Biochemist: The target is a glutathione S-transferase from an Oceanospirillaceae bacterium.

Target sequence: MFRGEVAMQLIIGNQNYSSWSMRPWVAMTHFGIDFETIKLRLFTPEFYQQLSAYTSANTVPVLIDKKLGCIADSLAILETLAEQYPQMWPQDPVLRAQARSVCARMHSGFFAMRGEMPMNCRAQQRQLQITDACAKDIAAVQSLWQECRELTAKLGGGSDGYLFGDFSIADAFFAPVVIRLQGYAVSTTPPTQQYMQLMLATPAVAAWVAAGQAEEDILAQDEVGIK

Starting minibinder: MPFSGYLYPSYEEAVEAIRRNEREIMAMAGSDDDREYLRRLFRRILREVDEVLNGPDSSEEQKRAELDRAFHRIYRLEIL

The two are predicted to dock like this:
Amino acid sequence: MFRGEVAMQLIIGNQNYSSWSMRPWVAMTHFGIDFETIKLRLFTPEFYQQLSAYTSANTVPVLIDKKLGCIADSLAILETLAEQYPQMWPQDPVLRAQARSVCARMHSGFFAMRGEMPMNCRAQQRQLQITDACAKDIAAVQSLWQECRELTAKLGGGSDGYLFGDFSIADAFFAPVVIRLQGYAVSTTPPTQQYMQLMLATPAVAAWVAAGQAEEDILAQDEVGIK
Amino acid sequence: MPFSGYLYPSYEEAVEAIRRNEREIMAMAGSDDDREYLRRLFRRILREVDEVLNGPDSSEEQKRAELDRAFHRIYRLEIL
């Protein structure tokens, strides 16, 4: 038997579209956490029926751990895992505090961008009419990334690496935004483009994107923009 | 968090789920700009749902489709 049972399973939605699923999956994959992926097709009766066996919230992602049970919510999942894998957060306490802060900000904001620029791994630079609120979100996330990298540089890290030096939960949280910014023809700065290229070349991110691009399911409502 | 018509036994329960999602997402929002955007979005969602559910000629299929569309728009904010 393969090492016996895998200790953890992660329930996800369609990889082409599910930004929240991407966050823990990329982090767990990058840090070499042993887990099995259970993929459910979004917006089908089977999705809700199968998911109800695990959680009353009817949401993905869900972490299933033999000892801790079922844990919903991407931030809760990653904070729980970080208790066992502290390297998932920056080691420097100043950087670690800011990493948590920007994760919370991504968790609780950027709603115009989320709504108007749905994640779509198959999309590349589609033309899209966006509102001023969405344009403001795009500017704000680029400014936020720059602030993170500048703080990292001030504290002795590099200036062209991940948000807080080495890859962390903060980068996993913003991986879906990288996909959104690649998917639609919107204005990005050269530092943003460099960060996006670093993230897209990150093996865990590339693996997610490749799997999403290979999926056949089309969610017509999330196919926005002109190719 | 998407709650399509497949999940709810009645349209009334589906609308209540939309309102519950509104309260939960509004409570999560970290800025006044985000709250204002969400307020406008949910007003539009609920208005459009009401127009179809209470429309004089709306079929059951049209009602389910409008609710599915509403939940999909909400899902974009949290799960997609």
């Amino acid at each position: 038997m393969f090492r016996g049972e895998v200790a953890m399973q992660l329930i996800i939605g369609n990889q082409n579209y599910s930004s929240w699923s991407m966050r823990p999956w990329v982090a767990m994959t990058h840090f070499g956490i042993d887990f099995e992926t259970i993929k459910l097709r979004l917006f089908t009766p089977e999705f809700y029926q199968q998911l109800s066996a695990y959680t009353s919230a009817n949401t993905v992602p869900v972490l299933i751990d033999k000892k801790l049970g079922c844990i919903a919510d991407s931030l809760a999942i990653l904070e729980t895992l970080a208790e066992q894998y502290p390297q998932m957060w920056p080691q420097d306490p100043v950087l670690r505090a800011q990493a948590r802060s920007v994760c919370a900000r991504m968790h609780s904001g950027f709603f115009a961008m989320r709504g108007e620029m749905p994640m779509n791994c198959r999309a590349q630079q589609r033309q899209l009419q966006i509102t001023d609120a969405c344009a403001k979100d795009i500017a704000a996330v680029q400014s936020l990334w720059q602030e993170c990298r500048e703080l990292t540089a001030k504290l002795g890290g590099g200036s062209d690496g991940y948000l807080f030096g080495d890859f962390s939960i903060a980068d996993a949280f913003f991986a879906p935004v990288v996909i959104r910014l690649q998917g639609y023809a919107v204005s990005t700065t050269p530092p943003t483009q460099q960060y996006m290229q670093l993230m897209l070349a990150t093996p865990a991110v590339a693996a997610w994107v490749a799997a999403g691009q290979a999926e056949e399911d089309i969610l017509a409502q999330d196919e926005v923009g002109i190719k | 968090m998407p709650f399509s018509g497949y999940l709810y036994p009645s349209y009334e329960e589906a609308v209540e789920a939309i309102r519950r999602n509104e309260r939960e997402i509004m409570a999560m929002a970290g800025s006044d700009d985000d709250r204002e955007y969400l307020r406008r979005l949910f007003r539009r969602i609920l208005r459009e749902v009401d127009e179809v559910l209470n429309g004089p000629d709306s079929s059951e299929e049209q009602k389910r489709a409008e609710l599915d569309r509403a939940f999909h728009r909400i899902y974009r904010l949290e799960i997609l």

Structural biologist: Every structure and outcome here is a computed prediction, and none is a laboratory measurement.

Biochemist: What does L67I do in the binder's third helix?

Structural biologist: Predicted affinity holds level. Neither leucine nor its isomer keeps a steady contact with the target here, so the start remains the working design.

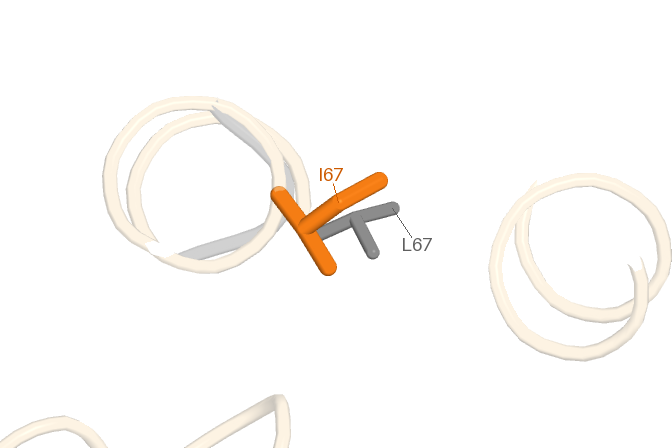
L67I, with the old side chain gray and the new one orange; target residues, blue in these close-ups, are too distant to appear. Here and below, any dashes link polar atoms that lie close in one sampled model; some don't hold up in repeat predictions, and the text doesn't count them.

Biochemist: And D34N, in the second helix?

Structural biologist: The modelled interaction is about the same, so the swap is left out. Asparagine removes a negative charge near the target's D137, still lies against G109 and F111, and moves a hydrogen bond from F111's backbone to F110's. That repulsion seems to cost little.

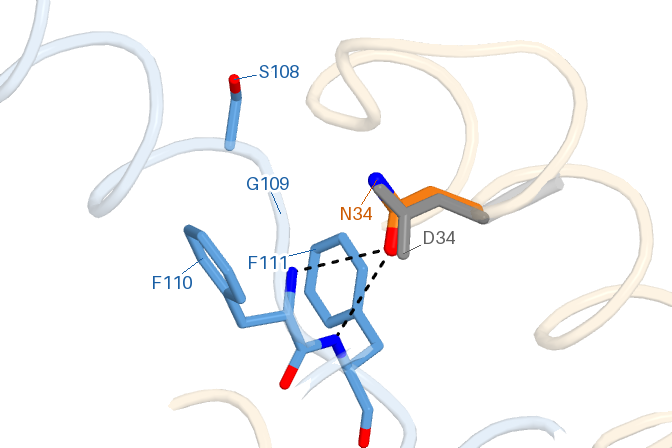
D34N beside target residues S108 through F111.

Biochemist: What about P2E, in the first strand?

Structural biologist: Predicted affinity rises, and this becomes the working design. Proline rests on the target's Y48, whereas glutamate only grazes P45. Those contacts don't explain the gain.

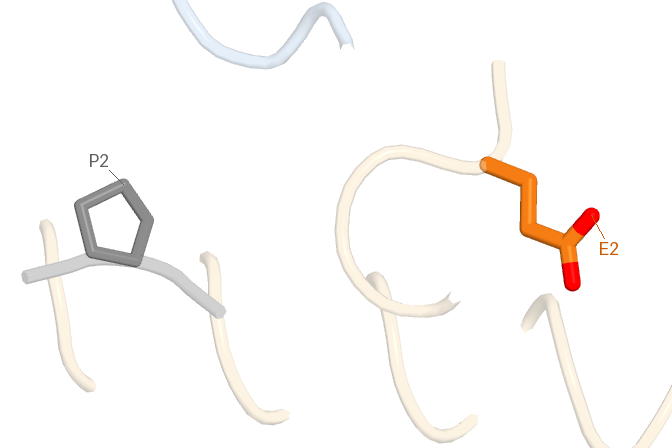
P2E, with the old binder overlaid on the new pose and no target residue in range.

Biochemist: Suppose we combine G30A, in a loop, with H72V and L77F in the third helix.

Structural biologist: There is no real change in predicted affinity, and none is kept. Alanine preserves the backbone hydrogen bond to the target's S108. Valine loses histidine's hydrogen bond to D222 but stays against F43 and Q221, while phenylalanine spreads from F111 onto R114 and G115. Gains and losses may cancel.

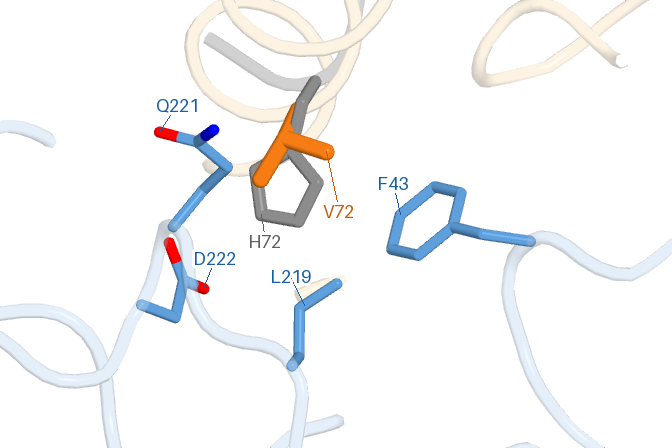
H72V with target residues F43, L219, Q221 and D222.

Biochemist: How about H72L and Y75L in that helix, with L80F at the tail?

Structural biologist: The modelled interaction gets much weaker. The binder's L72 loses target residues F43 and D222, and its L75 loses Y48. The original L80 nestles among Y17, S18, L42 and F43, its backbone bonded to S19; phenylalanine reaches only T59. The ring may be too bulky, though any of the swaps could contribute.

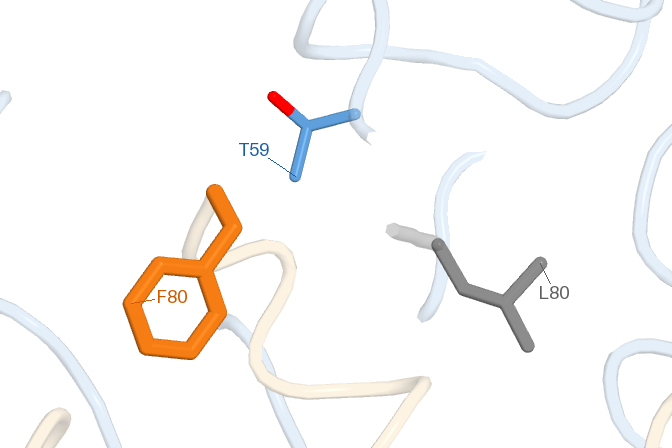
L80F near target T59, with the old binder overlaid on the new pose.

Biochemist: What happens with E78I, late in the third helix?

Structural biologist: Predicted affinity stays put, as does the working design. Glutamate's backbone hydrogen bond to the target's W20 gives way to a glancing contact, so neither that bond nor the charge appears essential.

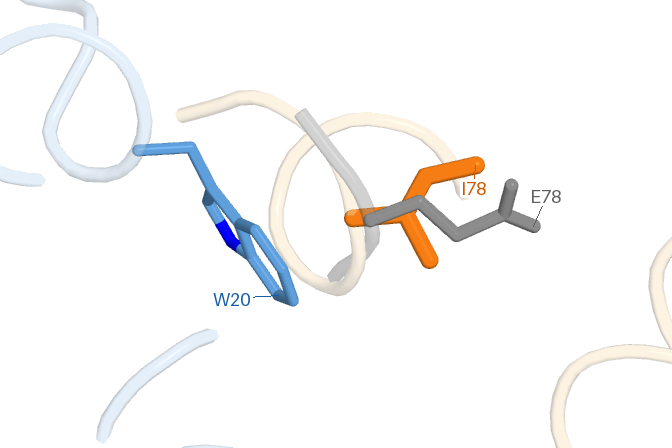
E78I beside target W20.

Biochemist: And M1Q, at the binder's start, with L77I and L80D?

Structural biologist: Predicted affinity falls sharply. Glutamine loses a faint touch on the target's F43 and P45, and isoleucine keeps leucine's contacts with F111 and R114. Aspartate abandons L80's niche and the S19 bond, touching W20 instead. A charge plausibly suits that greasy niche poorly, but the binder's G30 and D34 also lose hydrogen bonds, so the cause is uncertain.

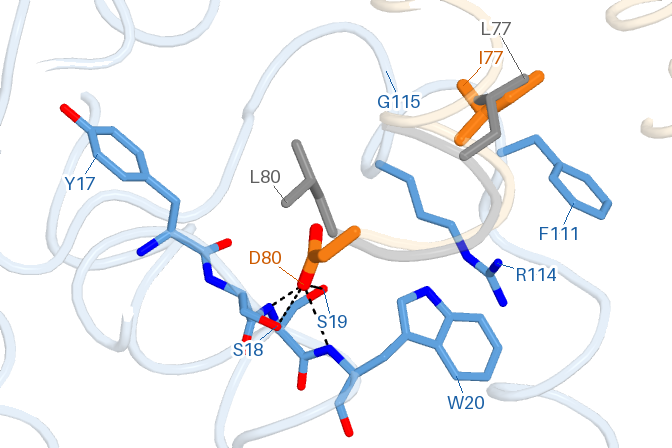
L80D and L77I with target residues including Y17, S19, W20 and F111.

Biochemist: What does L77F do alone?

Structural biologist: The modelled interaction is essentially unchanged, so we stay with the working design. The ring adds contact with the target's R114 and G115. Its backbone gains a hydrogen bond to W20 as the binder's E78 loses one, perhaps an even trade.

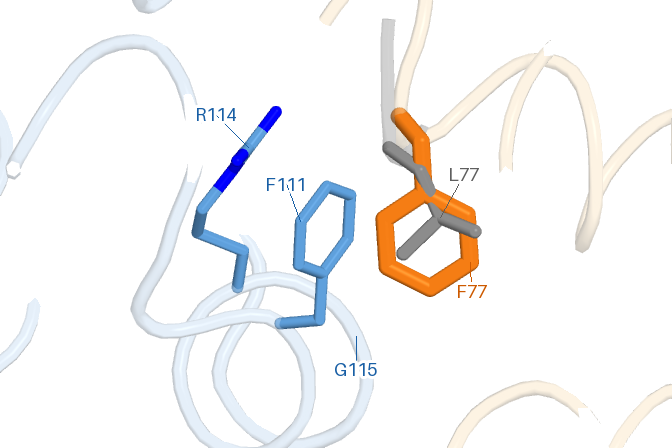
L77F against target residues F111, R114 and G115.

Biochemist: Next, M1H and L7A in the strands, with D68S in the third helix?

Structural biologist: This candidate's modelled interaction gets weaker. Histidine makes no lasting contact, and serine skims the target's Q221 just as aspartate does. Alanine loses leucine's contact with Y48, a possible cause since a methyl group covers so little, but that swap isn't isolated.

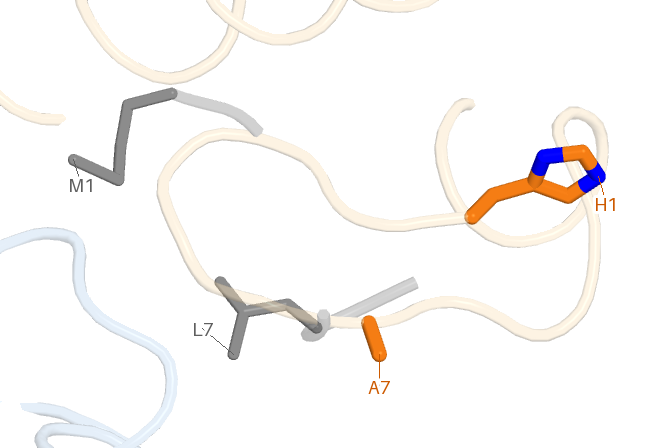
M1H and L7A, with the old binder overlaid on the new pose and no target residue in range.

Biochemist: What about I25V, in the first helix, together with L77F and E78I?

Structural biologist: Predicted affinity rises, and all three enter the working design. Valine still meets the target's F111, now joined by the binder's A29. F77 covers F111, R114 and G115, with backbone bonds to W20 and R114. I78 brushes W20 and T59, and the binder's L80 gains a backbone bond to W20. Neither L77F nor E78I helps alone, so the benefit may lie in the combination.

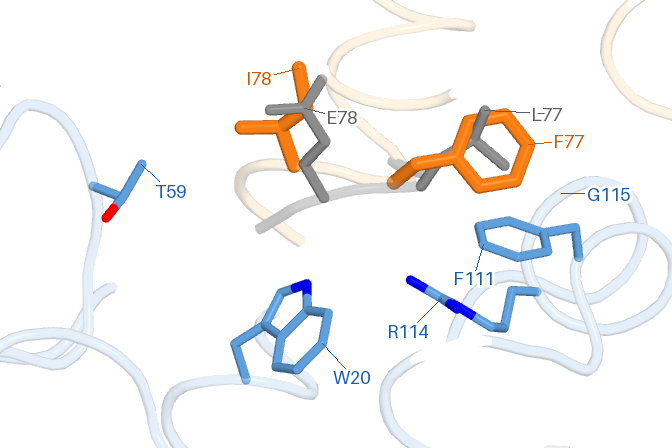
L77F and E78I with target residues W20, T59, F111, R114 and G115.

Biochemist: From there, L38I in the second helix, S59T in a loop and A70G in the third helix?

Structural biologist: Little changes in the modelled interaction, and they are set aside. Isoleucine maintains leucine's hydrophobic contact with the target's F111, and the other positions make no lasting contact before or after. The binder's F77 loses its R114 bond without evident cost.

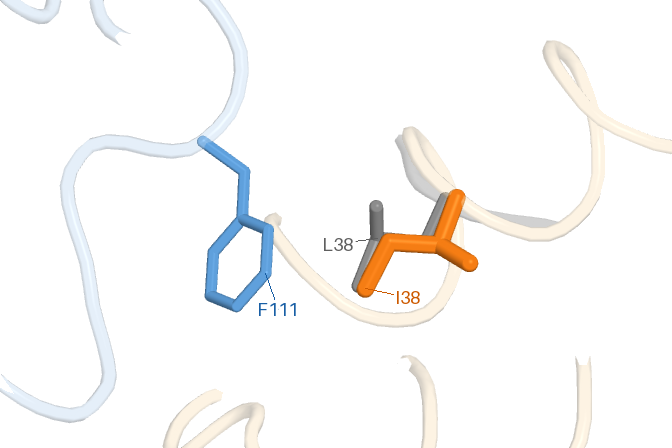
L38I beside target F111.

Biochemist: And G5E, in the loop between the strands?

Structural biologist: Predicted affinity is about level, so glycine stays. It lightly touches the target's F43 to P45 stretch and Y48, while glutamate makes no stable contact. The binder's F3 and Y6 gain contacts there as E2 and S4 lose theirs, suggesting this segment can rearrange.

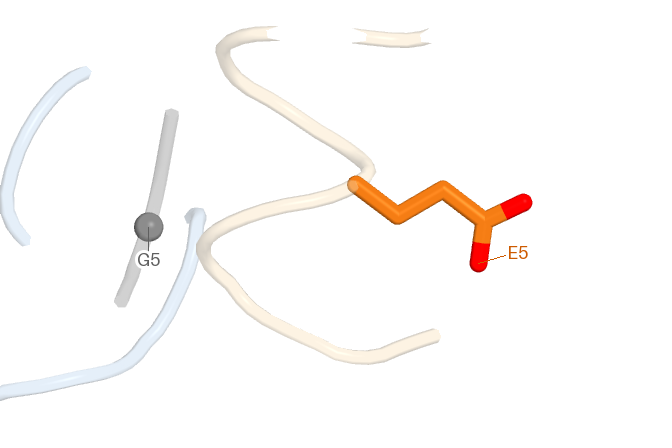
G5E, with the old binder overlaid on the new pose and no target residue in range.

Biochemist: How does G30A fare by itself?

Structural biologist: It leaves predicted affinity much as it is and isn't adopted. The hydrogen bond to the target's S108 runs backbone to backbone, and it survives the added methyl group.

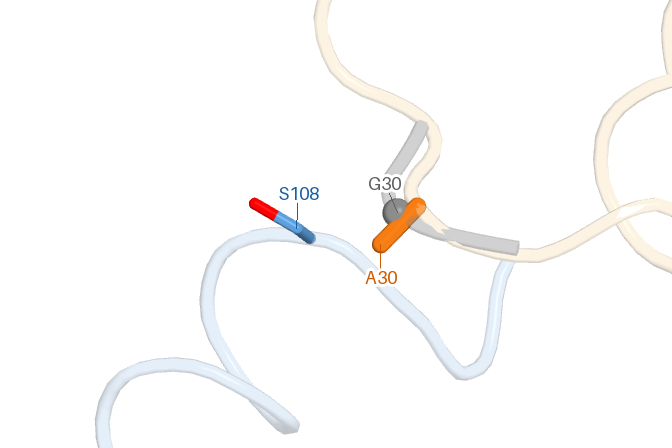
G30A beside target S108.

Biochemist: What if V25I restores the original residue?

Structural biologist: The modelled interaction hardly shifts, and we keep valine. Both branched side chains meet the target's F111, so shortening this one is unlikely to account for the earlier gain by itself.

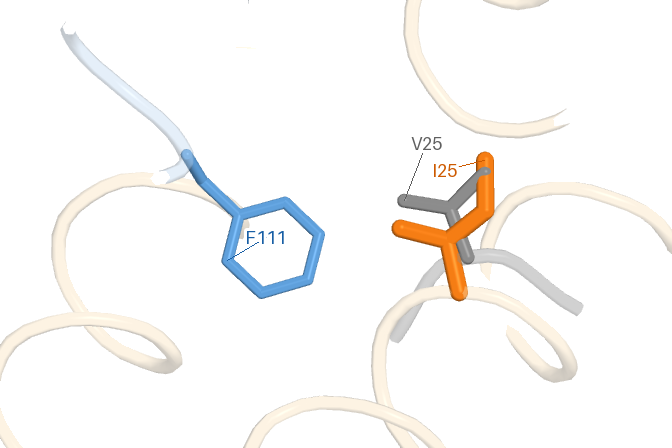
V25I beside target F111.

Biochemist: What about E2D and D34N, with I79K at the end of the third helix?

Structural biologist: Predicted affinity falls. The shorter aspartate loosens contact with the target's P45, while asparagine bonds to the F110 and F111 backbones. Lysine replaces isoleucine's light contacts with firmer ones at W20 and T59, a backbone bond to V60 and a salt bridge to the target's D73. Meanwhile the binder's H72 loses F43 and D222, so the new attachments may pull the helix out of place.

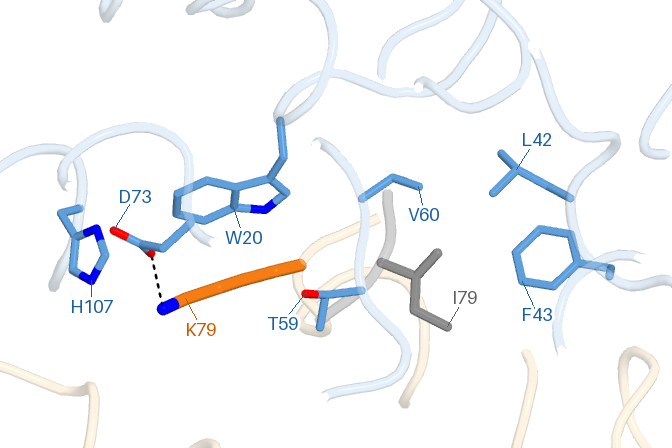
I79K among target residues including W20, T59, V60 and D73.

Biochemist: And H72Q, R76H and F77Q, all in that helix?

Structural biologist: The modelled interaction becomes far weaker. The binder's Q72 retains only the target's Q221. Histidine still hydrogen-bonds to D222 but lacks arginine's salt bridge and its bonds to the G115 and Q221 backbones. Q77 stays at F111 but loses W20, R114 and G115. Lost charge, reach and aromatic surface could all matter.

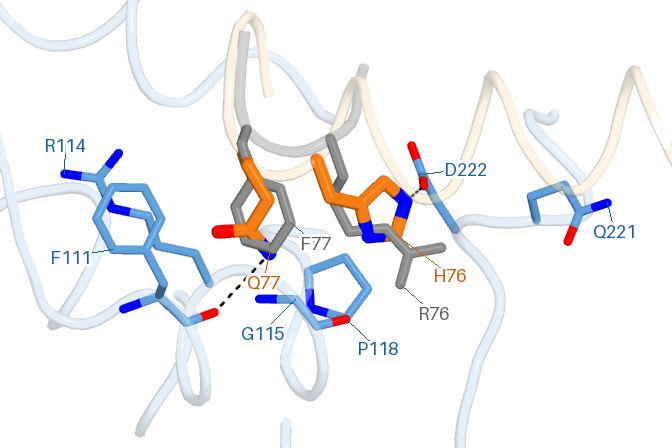
R76H and F77Q with target residues including F111, R114, G115 and D222.

Biochemist: What do H72F, Y75K and I79S do along the same helix?

Structural biologist: Together they lower predicted affinity. Phenylalanine keeps the target's F43 and Q221 but loses D222. Lysine still meets F43, though without an aromatic ring. Serine, like lysine at position 79, settles against W20 and T59 and bonds to V60, while the binder's F77 loses some contact with W20 and R114. Drawing the tail toward V60 may be costly, but the effects can't be separated.

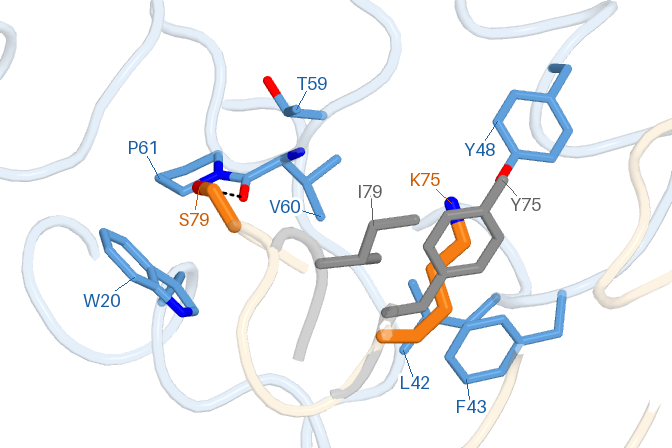
I79S and Y75K among target residues including W20, F43, T59 and V60.

Biochemist: Which design comes out best overall?

Structural biologist: The one carrying P2E, I25V, L77F and E78I. Its predicted affinity is far above the start's, and its modelled interface is confident.

Final minibinder: MEFSGYLYPSYEEAVEAIRRNEREVMAMAGSDDDREYLRRLFRRILREVDEVLNGPDSSEEQKRAELDRAFHRIYRFIIL

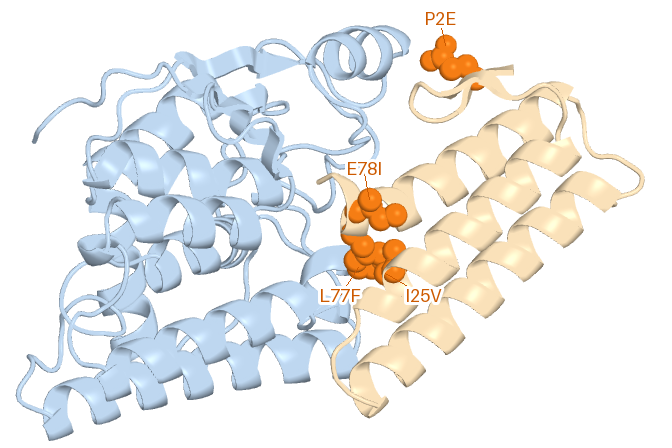
The final complex, target pale blue and binder pale orange, with side chains that differ from the start as orange spheres.

Biochemist: So what does this target want from a binder?

Structural biologist: The predictions favor hydrophobic cover for the target's F111, supplied by binder positions 25, 28, 29, 37, 38 and 77. Similar aliphatic residues are tolerated at 25 and 38, and glycine or alanine at 30 keeps the S108 bond. Along the third helix, they favor H72 and Y75 against the target's F43, a long, positive R76 reaching D222, and F77 paired with I78. At the tail, leucine suits position 80, beside the target's Y17 and F43, with its backbone bonded to S19 and W20. Glutamate is preferred over proline at binder position 2, for unclear reasons.

They argue against aspartate or phenylalanine at binder position 80, lysine or serine at 79, trimming L7, and replacing R76 and F77 with smaller polar residues. Each warning comes from combined swaps, so none is established for a single position.